The binder covered a surface made almost entirely of loops on its target, a translation elongation factor EFTu/EF1A C-terminal domain-containing protein from Chryseobacterium. The patch combined nonpolar and aromatic side chains with several acidic ones, and the 71-residue minibinder met it with four strands. All structures, and all changes in binding, came from computation and not from experiment.

Target sequence: MEKHLLHFKAQINYFSTERGGLITPVSTGYRSEIKFPFELNSYIAIQNFADTDLIFPGDLASVNITLMNAEPFLEKLYKGMDFQLSDNSGIIADGIVTEVYKG

Starting binder sequence: LRLLREYPSPEQKMVYFLFEFPESEDPDVVISEVIRAAKERFGPDVKVYHRLRRHEGKYRLGVVVKMPPPQ

The predicted pose of the binder on its target:
């Protein structure tokens, strides 16, 4: 499996199924759409879980993120930056950047 | 103890169960029973993950049983 560079660490609140969030737990490497405030483009976020193998619906977790095809955006990242994750069913999580990795 | 959902994931070698039970039941006892039952059904070497939460006056217990990788 090809290893991706980590771009930032975030604390992510994965919404419960009852809130329209995750339907099932997800394993490390889970991919979803990510959208940042005031940014027109969305990206794909590869979610590498720092402290667990699995995230359940409703979990709060520290997550390492790799953004796909987001090179021009990476310099805009900063600690405290908000974002949302989404899949085909809608918004599944919100998060806050806790650390930006220097590459 | 009511089973609400069961989601097998053969490619990830795991099964997700979602249970519901009244708040009058002791969640530590229920969790212990579910873990024991999972190991009896799927083998003693499985990994069992769980999360307990409350929803509309009841407990919901999510359980993942993950089979060990093949030797």
């Amino acid at each position: 499996m090809e290893k991706h560079l980590l771009h930032f660490k975030a604390q992510i609140n994965y919404f419960s199924t009852e809130r329209g969030g995750l339907i099932t737990p997800v394993s490390t490497g889970y991919r979803s759409e990510i959208k940042f405030p005031f940014e027109l483009n969305s990206y794909i976020a590869i979610q590498n879980f720092a402290d667990t193998d699995l995230i359940f619906p409703g979990d709060l977790a520290s997550v390492n993120i790799t953004l796909m095809n987001a090179e021009p955006f990476l310099e805009k990242l900063y600690k405290g930056m908000d974002f949302q994750l989404s899949d085909n069913s809608g918004i599944i999580a919100d998060g806050i950047v806790t650390e930006v990795y220097k590459g | 103890l009511r089973l609400l959902r069961e989601y097998p994931s053969p490619e990830q070698k795991m099964v997700y169960f979602l249970f519901e039970f009244p708040e009058s039941e002791d969640p530590d006892v229920v969790i212990s029973e579910v873990i024991r039952a999972a190991k009896e059904r799927f083998g003693p070497d499985v990994k069992v993950y769980h999360r307990l939460r409350r929803h509309e006056g009841k407990y919901r217990l999510g359980v993942v049983v993950k089979m060990p990788p093949p030797q």

In the starting complex, binder residues M14, Y16, Y49 and V64 together covered target P25, L54 and F56, while binder Y7 lay against target I23 and T24. Binder R51 formed a salt bridge with target D59, and binder R53, H55 and R60 gathered around target E18. Hydrogen bonds joined binder Y49 to target D53 and binder Q12 to target S27. Each step introduced one mutation into the incumbent, the best design up to that point, and was compared with it.

## Step 1: R60L

R60L, on strand 4, was superior to the starting design by the score. The arginine had formed a salt bridge with target E18, whereas the leucine only grazed that residue. The contacts alone did not explain the gain, although a second arginine may have added little where binder R53 already paired with E18. The mutation was carried forward.

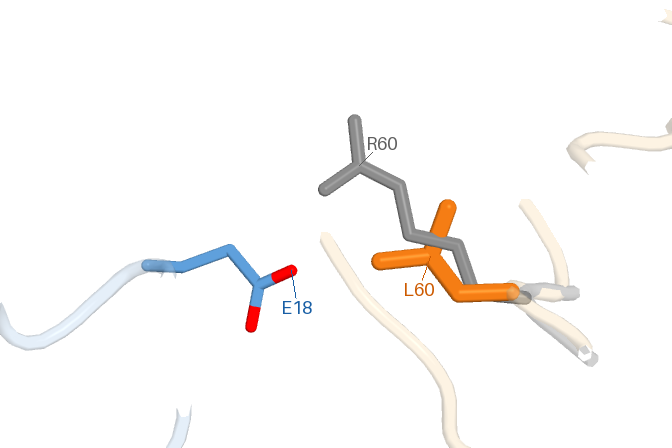
R60L beside target E18, with the old side chain in gray, the new one in orange and the target residue in blue. Each close-up shows one of several predicted models, with close polar atoms joined by dashes; the text follows the consensus of the predictions, so the two can differ.

## Step 2: H55K

With H55K, on strand 3, the design was far inferior by the score. The histidine had rested against target E18, but the lysine variant could not be placed reliably on the target. A positive charge near a glutamate was evidently not enough, and the compact ring may have supplied a fit that a flexible chain could not.

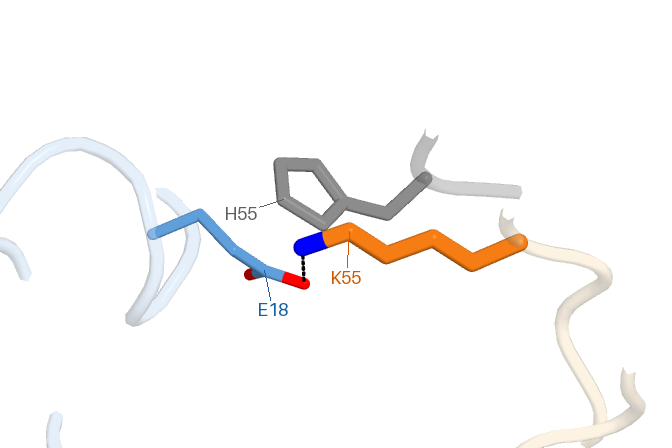
H55K on the binder, shown with target E18.

## Step 3: G62I

G62I, on strand 4, proved far inferior to the incumbent by the score. The glycine had made only marginal contact with target F56, and with isoleucine no dependable binding arrangement emerged. A side chain that branches close to the backbone may have been especially hard to fit into the space beside that ring.

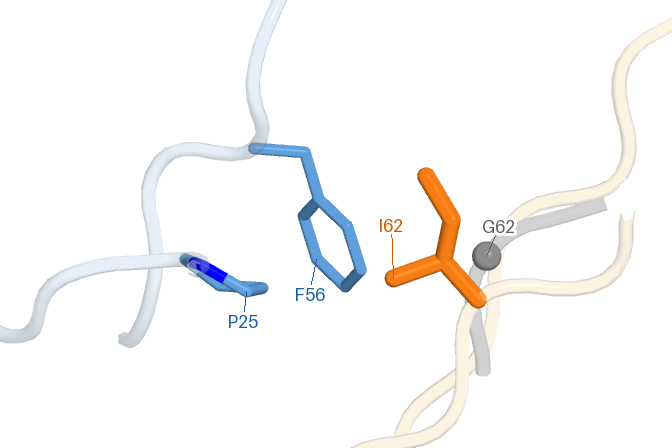
G62I with target P25 and F56.

## Step 4: R53D

The strand 3 mutation R53D was inferior by the score, and by a wide margin. In the incumbent, the arginine formed a salt bridge with target E18 and a hydrogen bond to the backbone of target P57. The aspartate variant gave no trustworthy complex, plausibly because it replaced a long hydrogen-bond donor with a short, negative side chain facing an acidic partner.

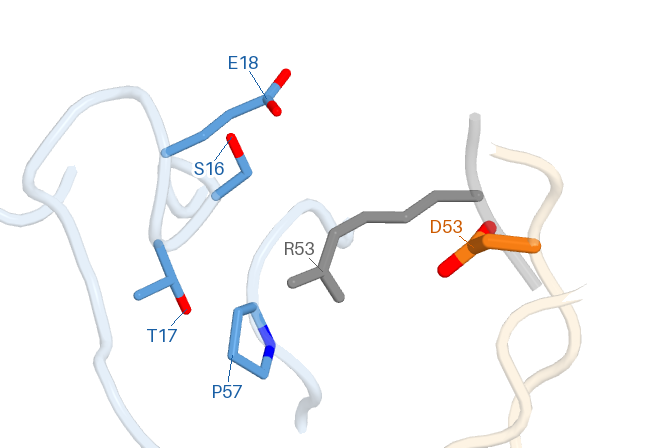
R53D with target S16, T17, E18 and P57.

## Step 5: R53V

R53V also left the design far inferior by the score. Valine could reproduce neither the salt bridge to target E18 nor the hydrogen bond to target P57, and the binder's position became uncertain. Because valine is uncharged, the result suggested that losing the arginine was costly even without any added repulsion.

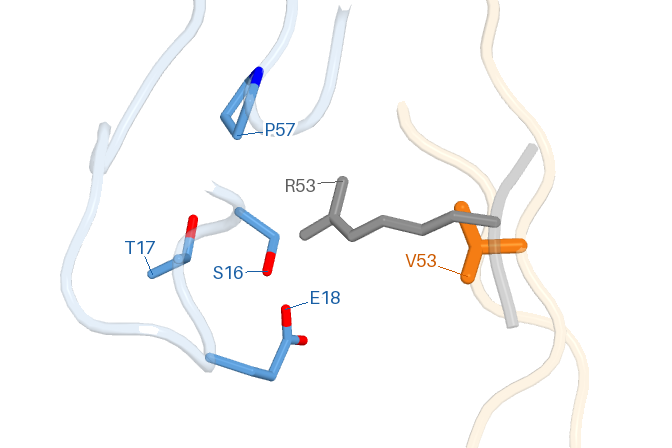
R53V shown alongside target S16, T17, E18 and P57.

## Step 6: R51K

R51K, a charge-preserving mutation on strand 3, was inferior by the score. The arginine had lain against target F56 and D59 and formed a salt bridge with the latter. Lysine kept the salt bridge and the F56 contact but lost the close packing with D59. The broad, flat guanidinium group therefore seemed to contribute shape as well as charge.

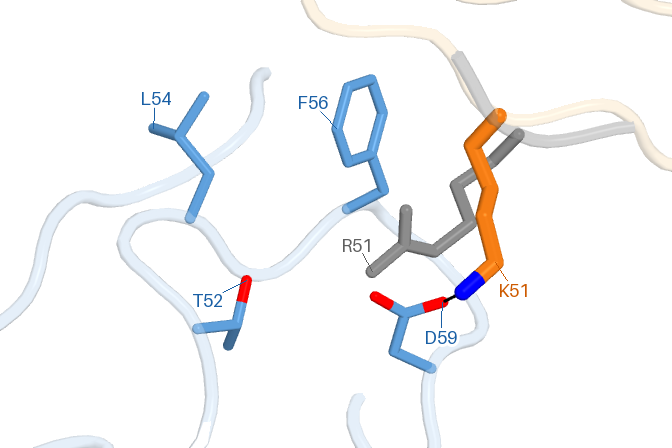
R51K with target T52, L54, F56 and D59.

## Step 7: Y16L

Y16L, on strand 2, produced a variant far inferior by the score. The tyrosine had spanned target T24, P25 and F56, linking two separate stretches of the site. With leucine, the prediction did not settle on a reliable interface. Leucine is hydrophobic but shorter and not flat, so it probably could not cover the same surface.

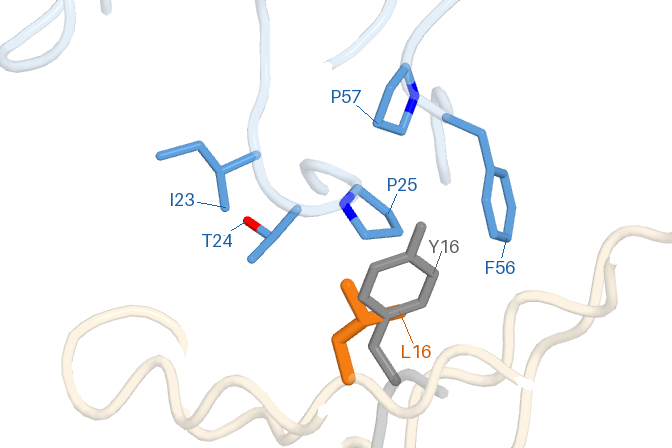
Y16L with target I23, T24, P25, F56 and P57.

## Step 8: G62Q

G62Q was inferior to the incumbent by the score. Where glycine had scarcely reached target F56, glutamine packed against it and hydrogen-bonded to the backbone of target P57. Binder R53, however, lost its salt bridge with target E18, instead pairing with target D59 and contacting target G58. The new contacts apparently did not repay the disturbance to this arginine.

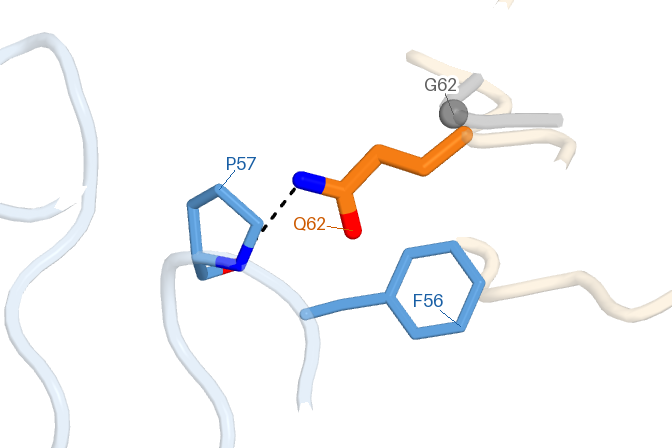
G62Q beside target F56 and P57.

## Step 9: R53N

The R53N variant was far inferior by the score. Asparagine held no lasting contact with the target, so the links to target E18 and the P57 backbone disappeared, and binder R51 also stopped packing against target D59. Although asparagine can donate hydrogen bonds, it lacks the charge of arginine and was probably too short to reach these partners.

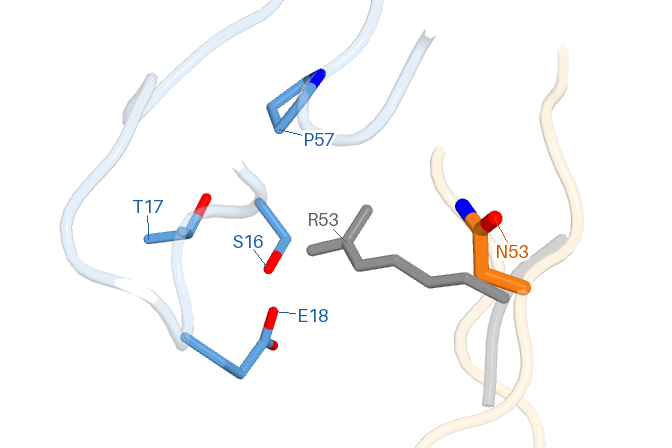
R53N near target S16, T17, E18 and P57.

## Step 10: S9M

S9M, on strand 1, was superior by the score. Serine had made no consistent contact with the target, whereas methionine reached target T24 and packed against it. The hydrogen bond between binder Q12 and target S27 was lost, but the added nonpolar contact appeared to outweigh it. The incumbent now carried S9M+R60L.

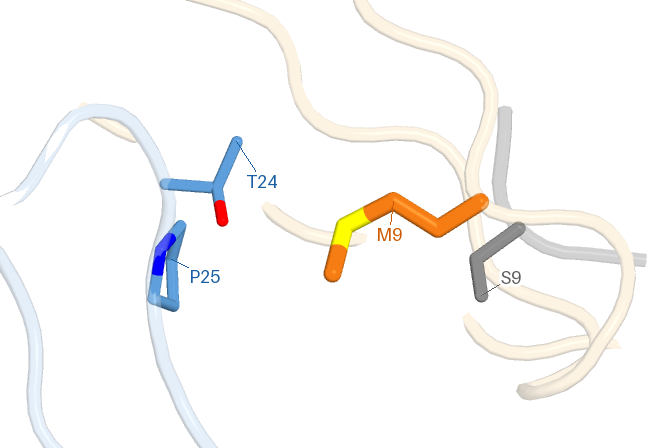
S9M with target T24 and P25.

## Step 11: Y7I

Y7I, on the same strand, gave a design superior to the incumbent by the score. Tyrosine had contacted target I23 and T24, and isoleucine retained only T24, so added contact did not account for the gain. Isoleucine's preference for strands, or its fit beside binder M9, may have helped. Y7I+S9M+R60L became the incumbent.

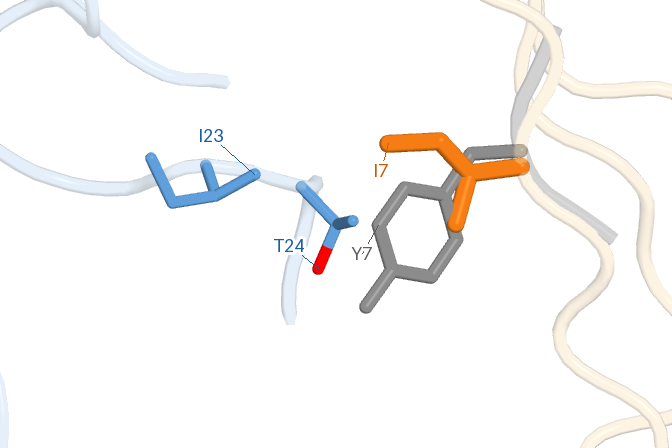
Y7I beside target I23 and T24.

## Step 12: V64Q

On strand 4, V64Q was far inferior by the score. The valine had sat against target P25, L54 and F56, the nonpolar center of the site, and the glutamine variant had no well-defined placement. A longer side chain ending in an amide was probably a poor match in both size and polarity for these hydrocarbon surfaces.

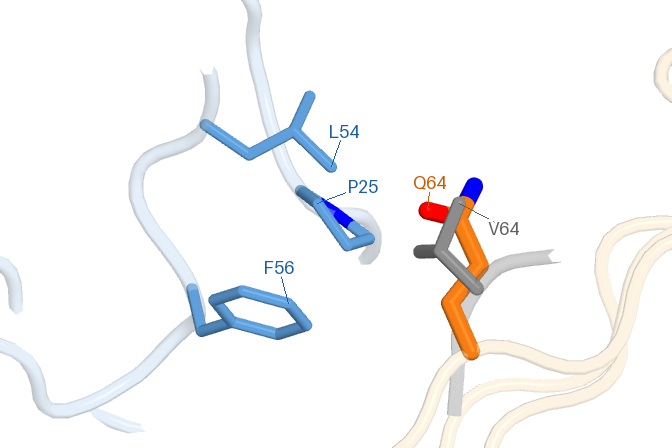
V64Q with target P25, L54 and F56.

## Step 13: G62M

G62M came out inferior by the score. Methionine turned the glycine's faint contact with target F56 into packing against both F56 and P57. At the same time, binder Y16 lost target F56, and binder R53 lost its hydrogen bond to the P57 backbone along with a contact it made with target S16 in this incumbent. As with glutamine, filling the space seemed to displace more useful neighbors.

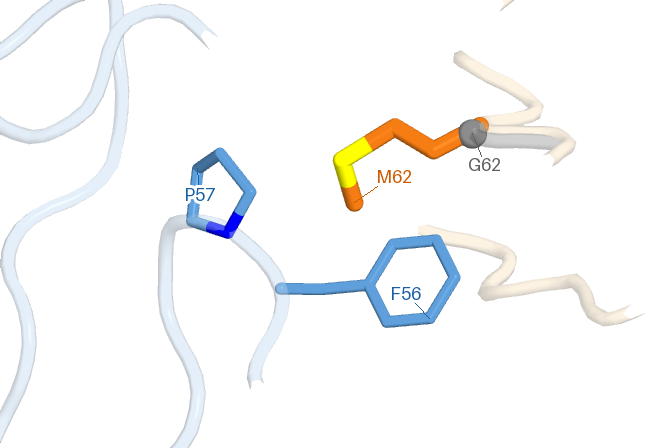
G62M shown with target F56 and P57.

## Step 14: R53I

R53I made the design far inferior by the score. Arginine had engaged target S16, E18 and the backbone of P57, while isoleucine merely brushed P57. Together with the aspartate, valine and asparagine variants, this suggested that the position depended on a combination of reach, positive charge and hydrogen bonding.

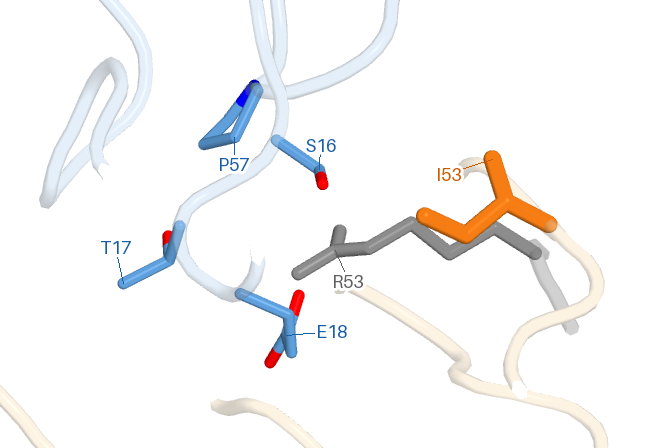
R53I beside target S16, T17, E18 and P57.

## Step 15: V63F

V63F, on strand 4, was about level with the incumbent by the score. Valine and phenylalanine alike had only a glancing contact with target F56. Side chains alternate between faces along a strand, so this one probably pointed away from the surface that binder V64 engaged. The mutation was not kept.

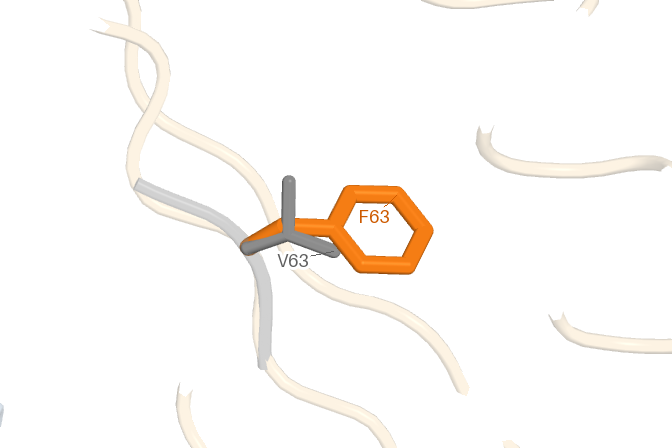
V63F on the binder, with no target residue close enough to be drawn.

## Step 16: L60F

L60F was inferior by the score, and the gap was large. In this incumbent the leucine packed against target E18, but phenylalanine kept no stable contact with the target, and binder R53 lost its contact with target S16. The rigid ring may have been too bulky to settle among the side chains around E18.

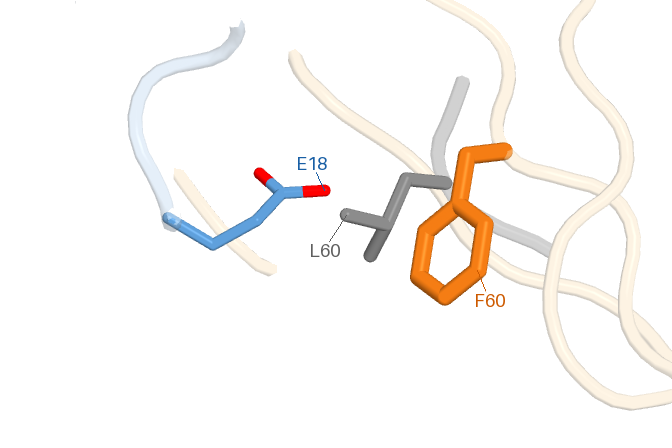
L60F with target E18.

## Step 17: V64Y

With V64Y, the design was far inferior by the score. Valine's packing against target P25, L54 and F56 gave way to a complex too uncertain to interpret. The tyrosine ring probably needed more room than these residues left, and its hydroxyl had no obvious partner among their side chains.

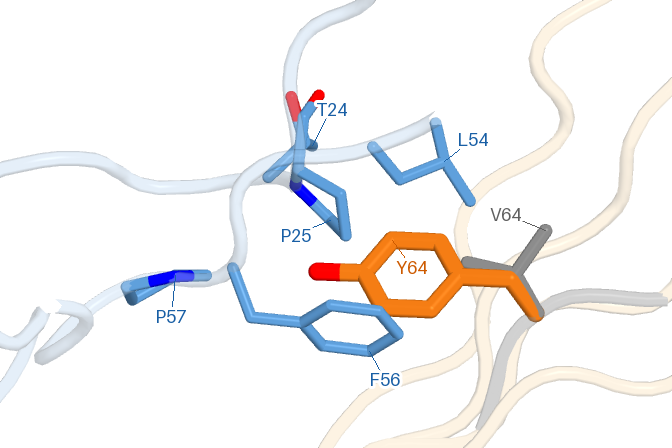
V64Y laid onto the earlier design's pose, with target T24, P25, L54, F56 and P57.

## Step 18: V64W

V64W likewise proved far inferior by the score. No credible arrangement replaced the valine's fit against target P25, L54 and F56. Tryptophan is largely hydrophobic, so the result pointed to a limit on size, consistent with the glutamine and tyrosine variants, both of which were also larger than valine.

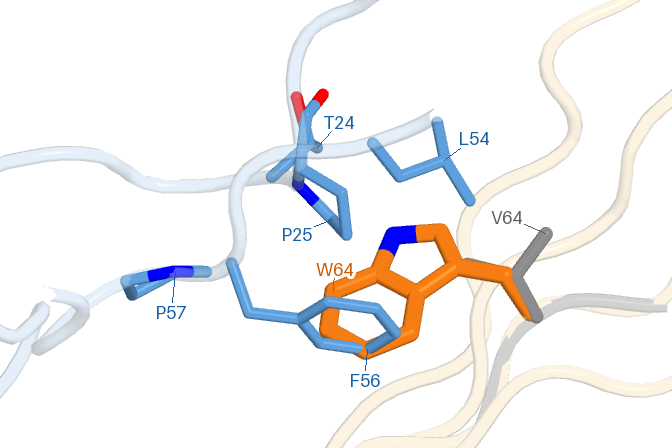
V64W laid onto the earlier design's pose, with target T24, P25, L54, F56 and P57.

## The resulting design and the target's preferences

The best design carried Y7I+S9M+R60L and was far superior to the starting design by the score.

Final binder sequence: LRLLREIPMPEQKMVYFLFEFPESEDPDVVISEVIRAAKERFGPDVKVYHRLRRHEGKYLLGVVVKMPPPQ

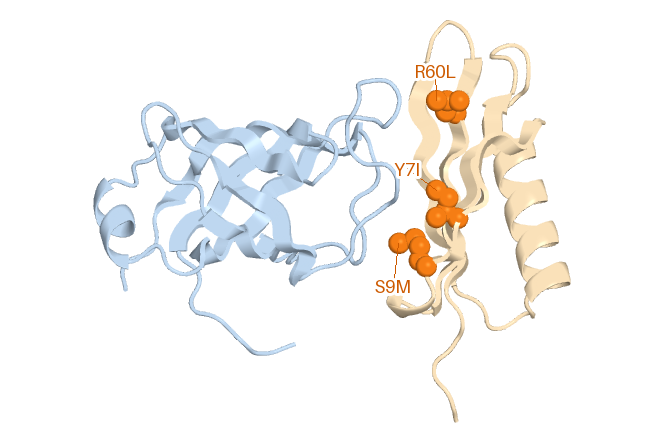
The whole final complex, with the target in pale blue, the binder in pale orange and the side chains of Y7I+S9M+R60L as orange spheres.

The final interface was predicted with confidence. Over target P25, L54 and F56, the predictions favored a small nonpolar valine at binder position 64 and a broad aromatic tyrosine at 16. Binder M14 and Y49 also covered this patch, with Y49 hydrogen-bonded to target D53, but neither was varied. Beside target T24, the favored residues were nonpolar: isoleucine at binder position 7 and methionine at 9.

At the acidic parts of the site, the predictions favored arginine at binder position 51, facing target D59 and F56, and at 53, bridging target E18 and the P57 backbone. The other binder residues around E18 did better without added positive charge, with histidine preferred at 55 and leucine at 60.

The changes to avoid, as far as predicted binding was concerned, were larger side chains at binder position 64, shorter ones lacking a positive charge at 53, lysine at 51 or 55, leucine at 16 and a bulky ring at 60. Position 62 was best left as glycine, since even the side chains that gained target contacts there did so while neighboring residues lost theirs.